# Fitting a minibinder to glycine cleavage system protein H

Charged side chains are comfortable in water, so a binder that covers them has to offer suitable partners in return. That is the problem posed by this site on glycine cleavage system protein H from the Asgard group, where lysines, arginines and glutamates lie among small nonpolar patches and exposed backbone.

The target sequence: MVKIGDYKLPDDLYYHEKHIWAKVEGDLVRIGIDSIGLAIAGKIVFIRLKKEGRKIKAGKSIGTAEAGKGVIPITSPINGEIAELNPKIGRRKTELLNQDPYGDGWIGLLKPTGNLEEELSQLISGDQIEEWGKKEVEEIQ

The starting binder, a 77-residue design that meets the target with two helices and the loop between them: PTKLDLRLAKTYVDALYESVMDYLEGPGGYVGPENTPAVGKRDLLRYYERFQREHAPYTKQEDIEKLDKAIEELKKQ

Predicted structure:
Amino acid sequence: MVKIGDYKLPDDLYYHEKHIWAKVEGDLVRIGIDSIGLAIAGKIVFIRLKKEGRKIKAGKSIGTAEAGKGVIPITSPINGEIAELNPKIGRRKTELLNQDPYGDGWIGLLKPTGNLEEELSQLISGDQIEEWGKKEVEEIQ
Amino acid sequence: PTKLDLRLAKTYVDALYESVMDYLEGPGGYVGPENTPAVGKRDLLRYYERFQREHAPYTKQEDIEKLDKAIEELKKQ
Repeated sequence: MVKIGDYKLPDDLYYHEKHIWAKVEGDLVRIGIDSIGLAIAGKIVFIRLKKEGRKIKAGKSIGTAEAGKGVIPITSPINGEIAELNPKIGRRKTELLNQDPYGDGWIGLLKPTGNLEEELSQLISGDQIEEWGKKEVEEIQ
Repeated sequence: PTKLDLRLAKTYVDALYESVMDYLEGPGGYVGPENTPAVGKRDLLRYYERFQREHAPYTKQEDIEKLDKAIEELKKQ
């Protein structure tokens, strides 16, 4: 667990710079919005997602979360296909995204369609997390 | 404007542009019954109105013009 002021970033995740976390779970990759992304954009009140089965290129969004200060694009960290969307999350059912962003507030499971190892190497992970997190928190203060 | 104002505006205009282009181009290049976009036309136009009120003052003119052109195409649909 990386701690930066009041923000916590699990150290066993990959992070996209647009504040989408990724966790490799067998042959799927689970994604959600990290706690710093929530701090930047504010409380999420709506979310709209592309349908399961859609193929998405790395860096493109699977949808958009609307928040009090702006929006959070749900940026895919990998080339993947949407295998499953969290059934507890819906257009106006966004409480878990705000309350438990690393747990029950996950957004989707992606099935990799490209070179996963190479794509993961482009993300923020391991020893990189603390430095990146500090820069991100500094920008919002 | 603050660094945060500029960052939020850039994120908004880029996300909105991507969403409009996804609507216009969709999987397979069409918006049709089998290619339901994540965000419908009415919602995109509402996001554009919010952009104009809250983020346009902090957005580069180049990005505003790019979005405006995409919105004009959206309105023709």

Every structure and outcome here comes from computation, and none has been measured. Each candidate is made from the best design so far and compared with it. Target residues are always labelled as such, and all others belong to the binder.

## Candidate 1: A38M and Y47R

For binding to the target, A38M with Y47R is predicted to be beneficial. In helix 2, A38 rests against target L49 and K50, whereas M38 finds no lasting partner. Y47 hydrogen-bonds to target R48 and touches target E66, while R47 lies against target T64 and E66.

The binder also shifts, so the gain may reflect a better overall fit, and neither substitution can take the credit alone. Both are carried forward.

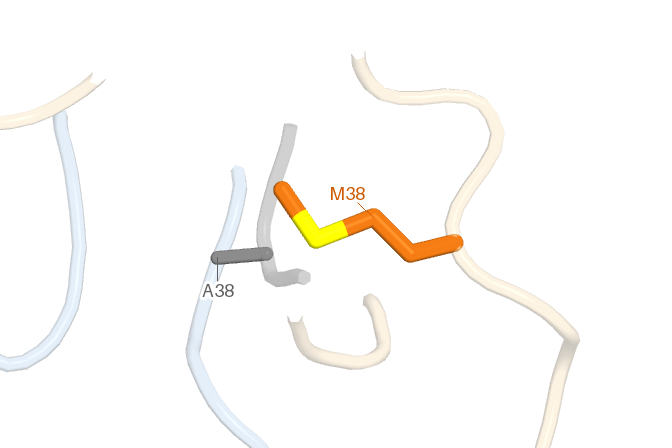
A38M is shown with the old binder laid onto the new pose, the old side chain gray and the new one orange, while target residues, blue in other close-ups, are too distant to draw. In every panel, a dashed line is a polar contact in that particular model; the description keeps to bonds found in a majority of the models.

## Candidate 2: S19T and D22H

Together, S19T and D22H are expected to weaken binding greatly. In helix 1, serine and threonine at 19 both just graze target T64. D22 forms salt bridges with target K50 and R54, but histidine keeps only a hydrogen bond to the latter.

The binder moves, and A15 and E18 lose contacts too. Removing a negative charge beside basic residues is a plausible cause, though it is not tested alone. Neither substitution is kept.

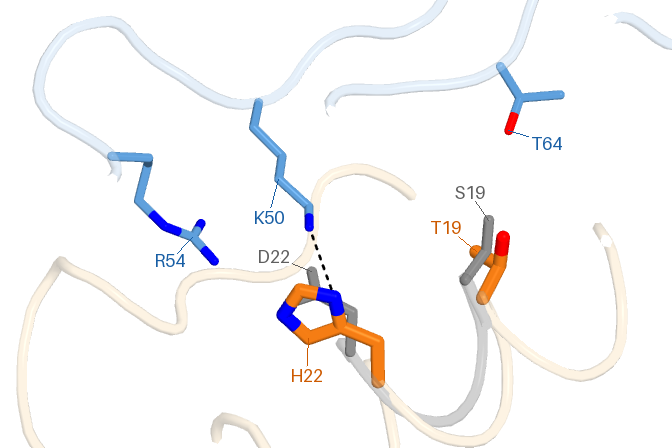
D22H and S19T are shown with target K50, R54 and T64.

## Candidate 3: Y30I

In the model, Y30I appears inconsequential for binding. The loop tyrosine only brushes target L49 and K50, and isoleucine makes no steady contact, suggesting that the ring contributes little in this design. The pose shifts and D22 and P27 lose hold of target R54, at no evident cost. Y30 stays.

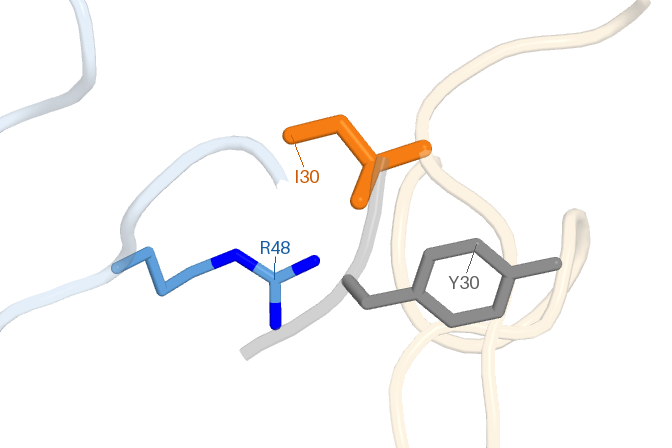
Y30I is shown near target R48, with the old binder laid onto the new pose.

## Candidate 4: L8V and D43T

Swapped into the best design so far, L8V and D43T sharply impair predicted binding. In helix 1, the shorter valine still reaches target I40, as leucine does. In helix 2, threonine gives up the salt bridges from D43 to target R48 and R91 and forms nothing steady in their place.

The binder shifts, also breaking polar links from E18 and D22. The lost charge looks the likelier culprit, but the smaller side chain at 8 may contribute. The pair is dropped.

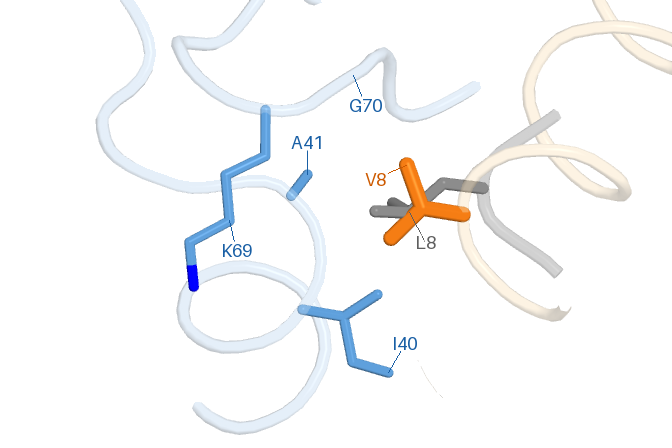
L8V is shown with target I40, A41, K69 and G70.

## Candidate 5: Y30M and P33Y

The computed effect of Y30M with P33Y on binding is neutral. Methionine loses the tyrosine's faint touch on target L49 and K50. As the pose shifts, position 33 goes from skimming target P87 and I89 to skimming target R48, K50 and R54. Such marginal loop contacts probably count for little, and neither change is retained.

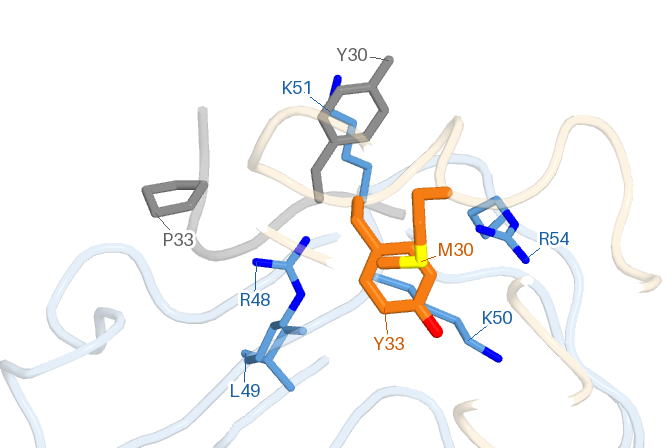
P33Y and Y30M are shown with target R48, L49, K50, K51 and R54, with the old binder laid onto the new pose.

## Candidate 6: V31D and P33G

V31D and P33G are expected to leave binding about as it is. In the loop, V31 is at the fringe of target R48 and L49, while D31 makes a backbone-to-backbone hydrogen bond with target L49 and leans on target L85. G33 loses proline's light contact with target P87 and I89. Glycine's flexibility might offset the closer approach, but the contacts do not settle this. Both are set aside.

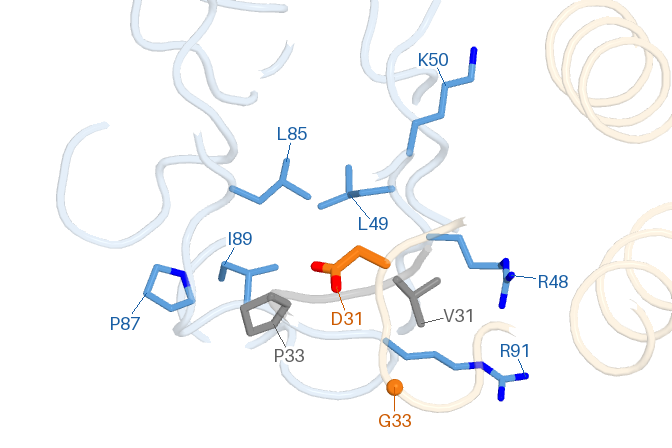
V31D and P33G are shown with target R48, L49, K50, L85, P87, I89 and R91.

## Candidate 7: L8F and A15L

L8F with A15L appears highly detrimental to modelled binding. Beforehand, these helix 1 residues sit against the target, L8 on target I40 and A15 on target P73. Afterwards, the binder cannot be placed reliably, so there are no new contacts to interpret. Both side chains grow, which makes crowding a reasonable guess. Neither is kept.

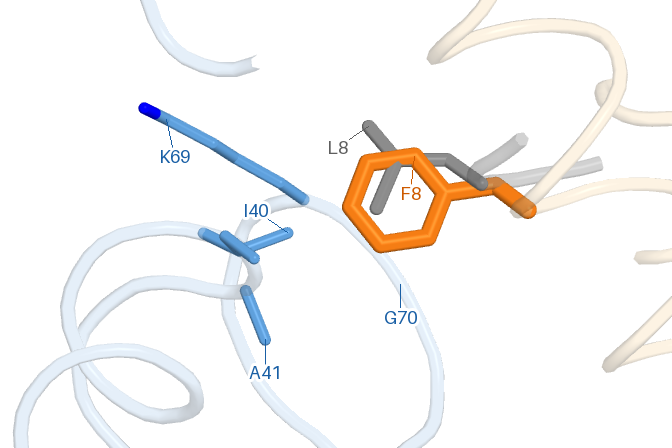
L8F is shown with target I40, A41, K69 and G70.

## Candidate 8: G40V

Introduced into the best design so far, G40V boosts predicted binding. Glycine at this helix 2 position has no stable contact, whereas valine presses against target R48. Elsewhere, S19 gains a hydrogen bond to target T64, the G28 backbone gains one to target K51, and D22 settles against target K50, although P27 leaves target R54.

Arginine has a hydrocarbon stretch below its charged tip, which a nonpolar neighbour can cover. Valine may exploit this, and replacing glycine may also steady the helix. G40V is carried forward.

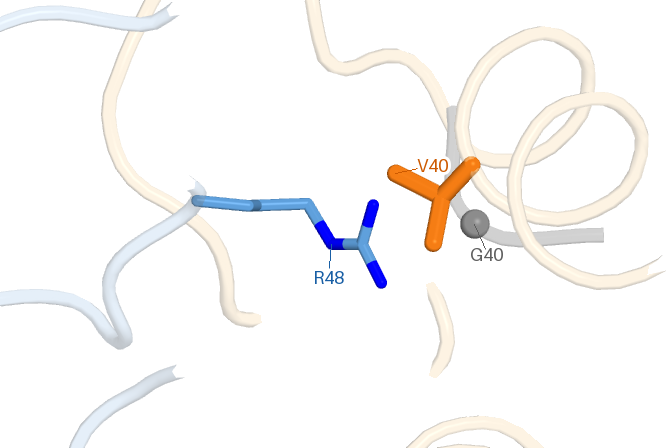
G40V is shown with target R48.

## Candidate 9: R7E and Y30M

For binding to the target, R7E with Y30M is predicted to be strongly detrimental. R7 in helix 1 forms salt bridges with target E136 and E139. Glutamate removes them and puts a negative charge next to target E139, even though K3 now pairs with that residue.

Y30 by now rests on target R48 and K50, and methionine does the same. That points toward the charge reversal as the cause without isolating it. Both are discarded.

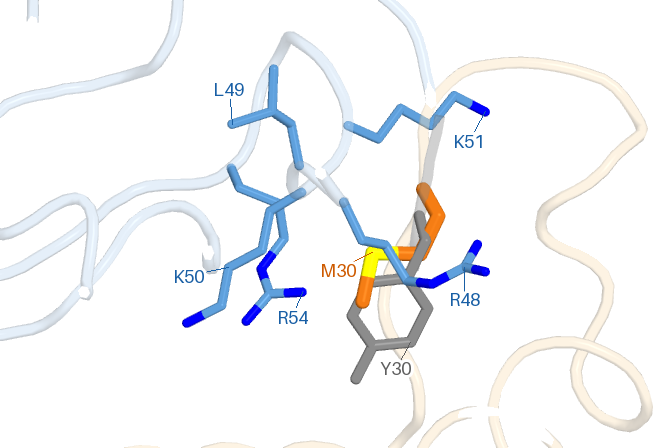
Y30M is shown with target R48, L49, K50, K51 and R54.

## Candidate 10: R7I and Y12M

R7I and Y12M are expected to weaken binding. Isoleucine trades the salt bridges to target E136 and E139 for glancing contact with target I40 and E139. Further along helix 1, Y12 covers target G70 and V71, while methionine reaches only the valine. Lost charge pairing, the missing ring or both could be responsible. R7 and Y12 remain.

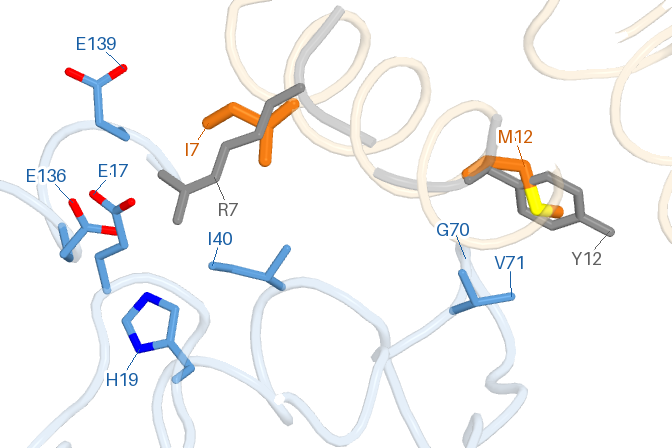
R7I and Y12M are shown with target E17, H19, I40, G70, V71, E136 and E139.

## Candidate 11: H55F

H55F appears to make little difference to computed binding. Either ring at this helix 2 position only skirts target K69 and G70, so its polarity probably matters little. Contacts elsewhere are rearranged, with gains at P27 and V31 and losses at Y12, A15 and G28. H55 stays.

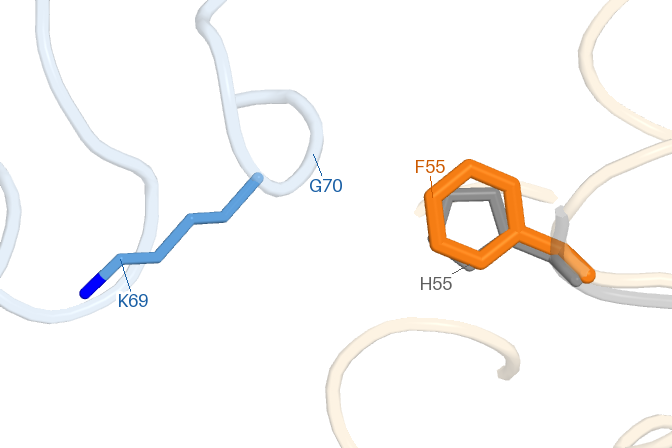
H55F is shown with target K69 and G70.

## Candidate 12: N35E

Swapped into the best design so far, N35E does not appreciably alter predicted binding. The loop asparagine touches target R48 and hydrogen-bonds to target R91, and glutamate forms salt bridges with both. The added attraction may be cancelled by the cost of stripping water from a charge, or by packing lost at D22 and V31. N35E is not adopted.

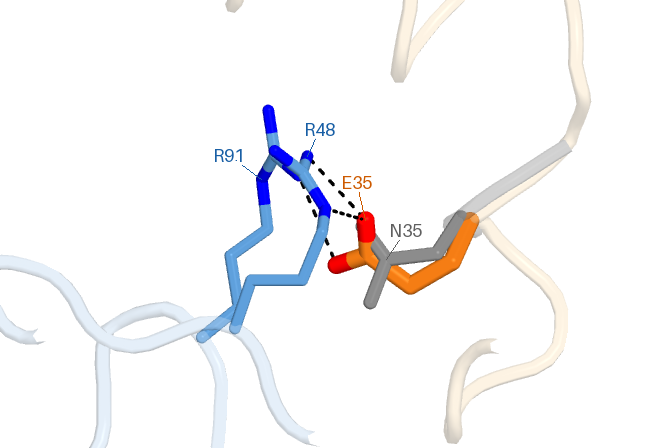
N35E is shown with target R48 and R91.

## Candidate 13: R47T

For binding to the target, R47T is modelled as neutral. In helix 2, arginine lies along target T64 and E66 but brings its positive charge close to target R48. Threonine removes both the packing and the repulsion, and hydrogen-bonds to target E66. The trade seems even, implying that arginine itself is not essential here. The design keeps R47.

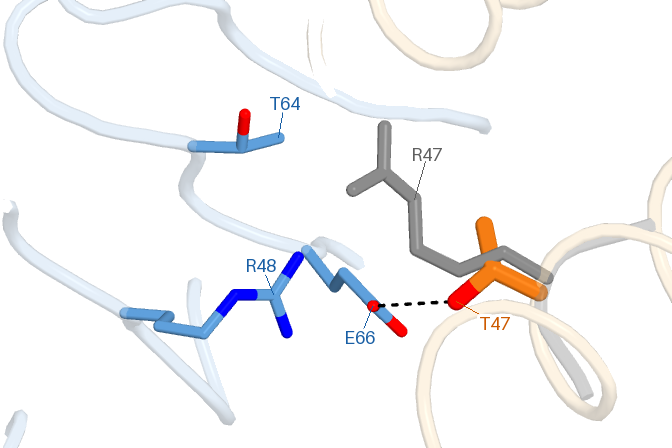
R47T is shown with target R48, T64 and E66.

## Candidate 14: T11V and V31S

T11V with V31S is expected to leave binding essentially unchanged. In helix 1, valine resembles threonine in shape and sits on target P73 just as it does. In the loop, serine exchanges the contacts of V31 with target K51 and L85 for one with target L49. The backbone hydrogen bond to target L49 survives, which may explain the tolerance. Neither is carried forward.

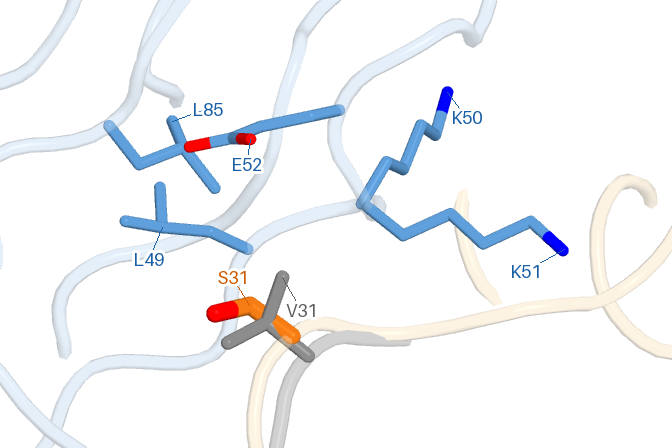
V31S is shown with target L49, K50, K51, E52 and L85.

## Candidate 15: S19E

S19E appears inconsequential for predicted binding. Glutamate preserves this helix 1 position's hydrogen bond to target T64 and adds a salt bridge to target R48. However, G28 and G29 lose backbone hydrogen bonds to target K51 and R54, respectively, perhaps cancelling the gain. S19 stays.

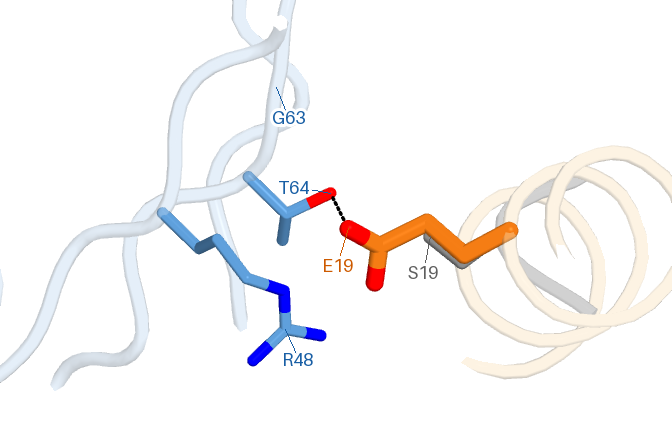
S19E is shown with target R48, G63 and T64.

## Candidate 16: Y12L and D22E

Placed in the best design so far, Y12L and D22E impair computed binding. Both lie in helix 1. Leucine still touches target G70 and V71, though without tyrosine's flat ring. The longer glutamate keeps the salt bridge to target K50 but loses the one to target R54, and S19, G28 and V31 also lose contacts. Side-chain shape may matter at either position. The pair is dropped.

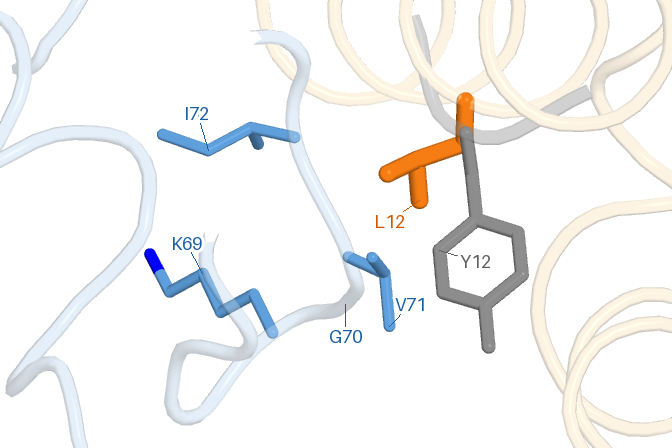
Y12L is shown with target K69, G70, V71 and I72.

## The best design and what this target wants

Candidate 8 is the best overall, carrying A38M, G40V and Y47R. It is predicted to bind far better than the start, and its interface is modelled with confidence.

Its sequence: PTKLDLRLAKTYVDALYESVMDYLEGPGGYVGPENTPMVVKRDLLRRYERFQREHAPYTKQEDIEKLDKAIEELKKQ

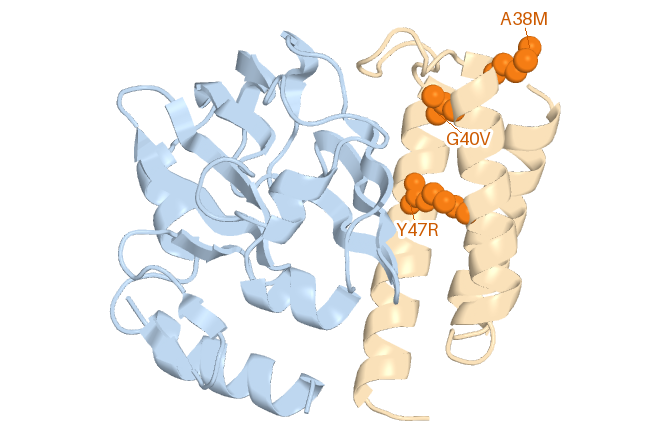
The whole final complex is shown with the target pale blue, the binder pale orange and the side chains that differ from the start as orange spheres.

The predictions favor charges matched to each part of the site: a positive R7 facing target E136 and E139, a negative D22 facing target K50 and R54, and a negative D43 facing target R48 and R91. They also favor nonpolar contacts of suitable size, with leucine at 8 on target I40, an aromatic Y12 over target G70 and V71, and a small A15 by target P73. These preferences are inferred from paired substitutions. The one gain traced to a single change is valine at 40, against target R48.

Hydrogen bonds complete the modelled interface, from E18 to target S61, from R50 to the backbone of target A67 and G68, and from the loop backbone to target L49, K51 and R54. Positions 11, 19, 30, 31, 33, 35, 47 and 55 each accept at least one alternative, and extra salt bridges from 19 or 35 bring no predicted benefit. The predictions argue against removing or reversing the matched charges, resizing the side chains at 8, 15 and 22, and giving up the ring at 12.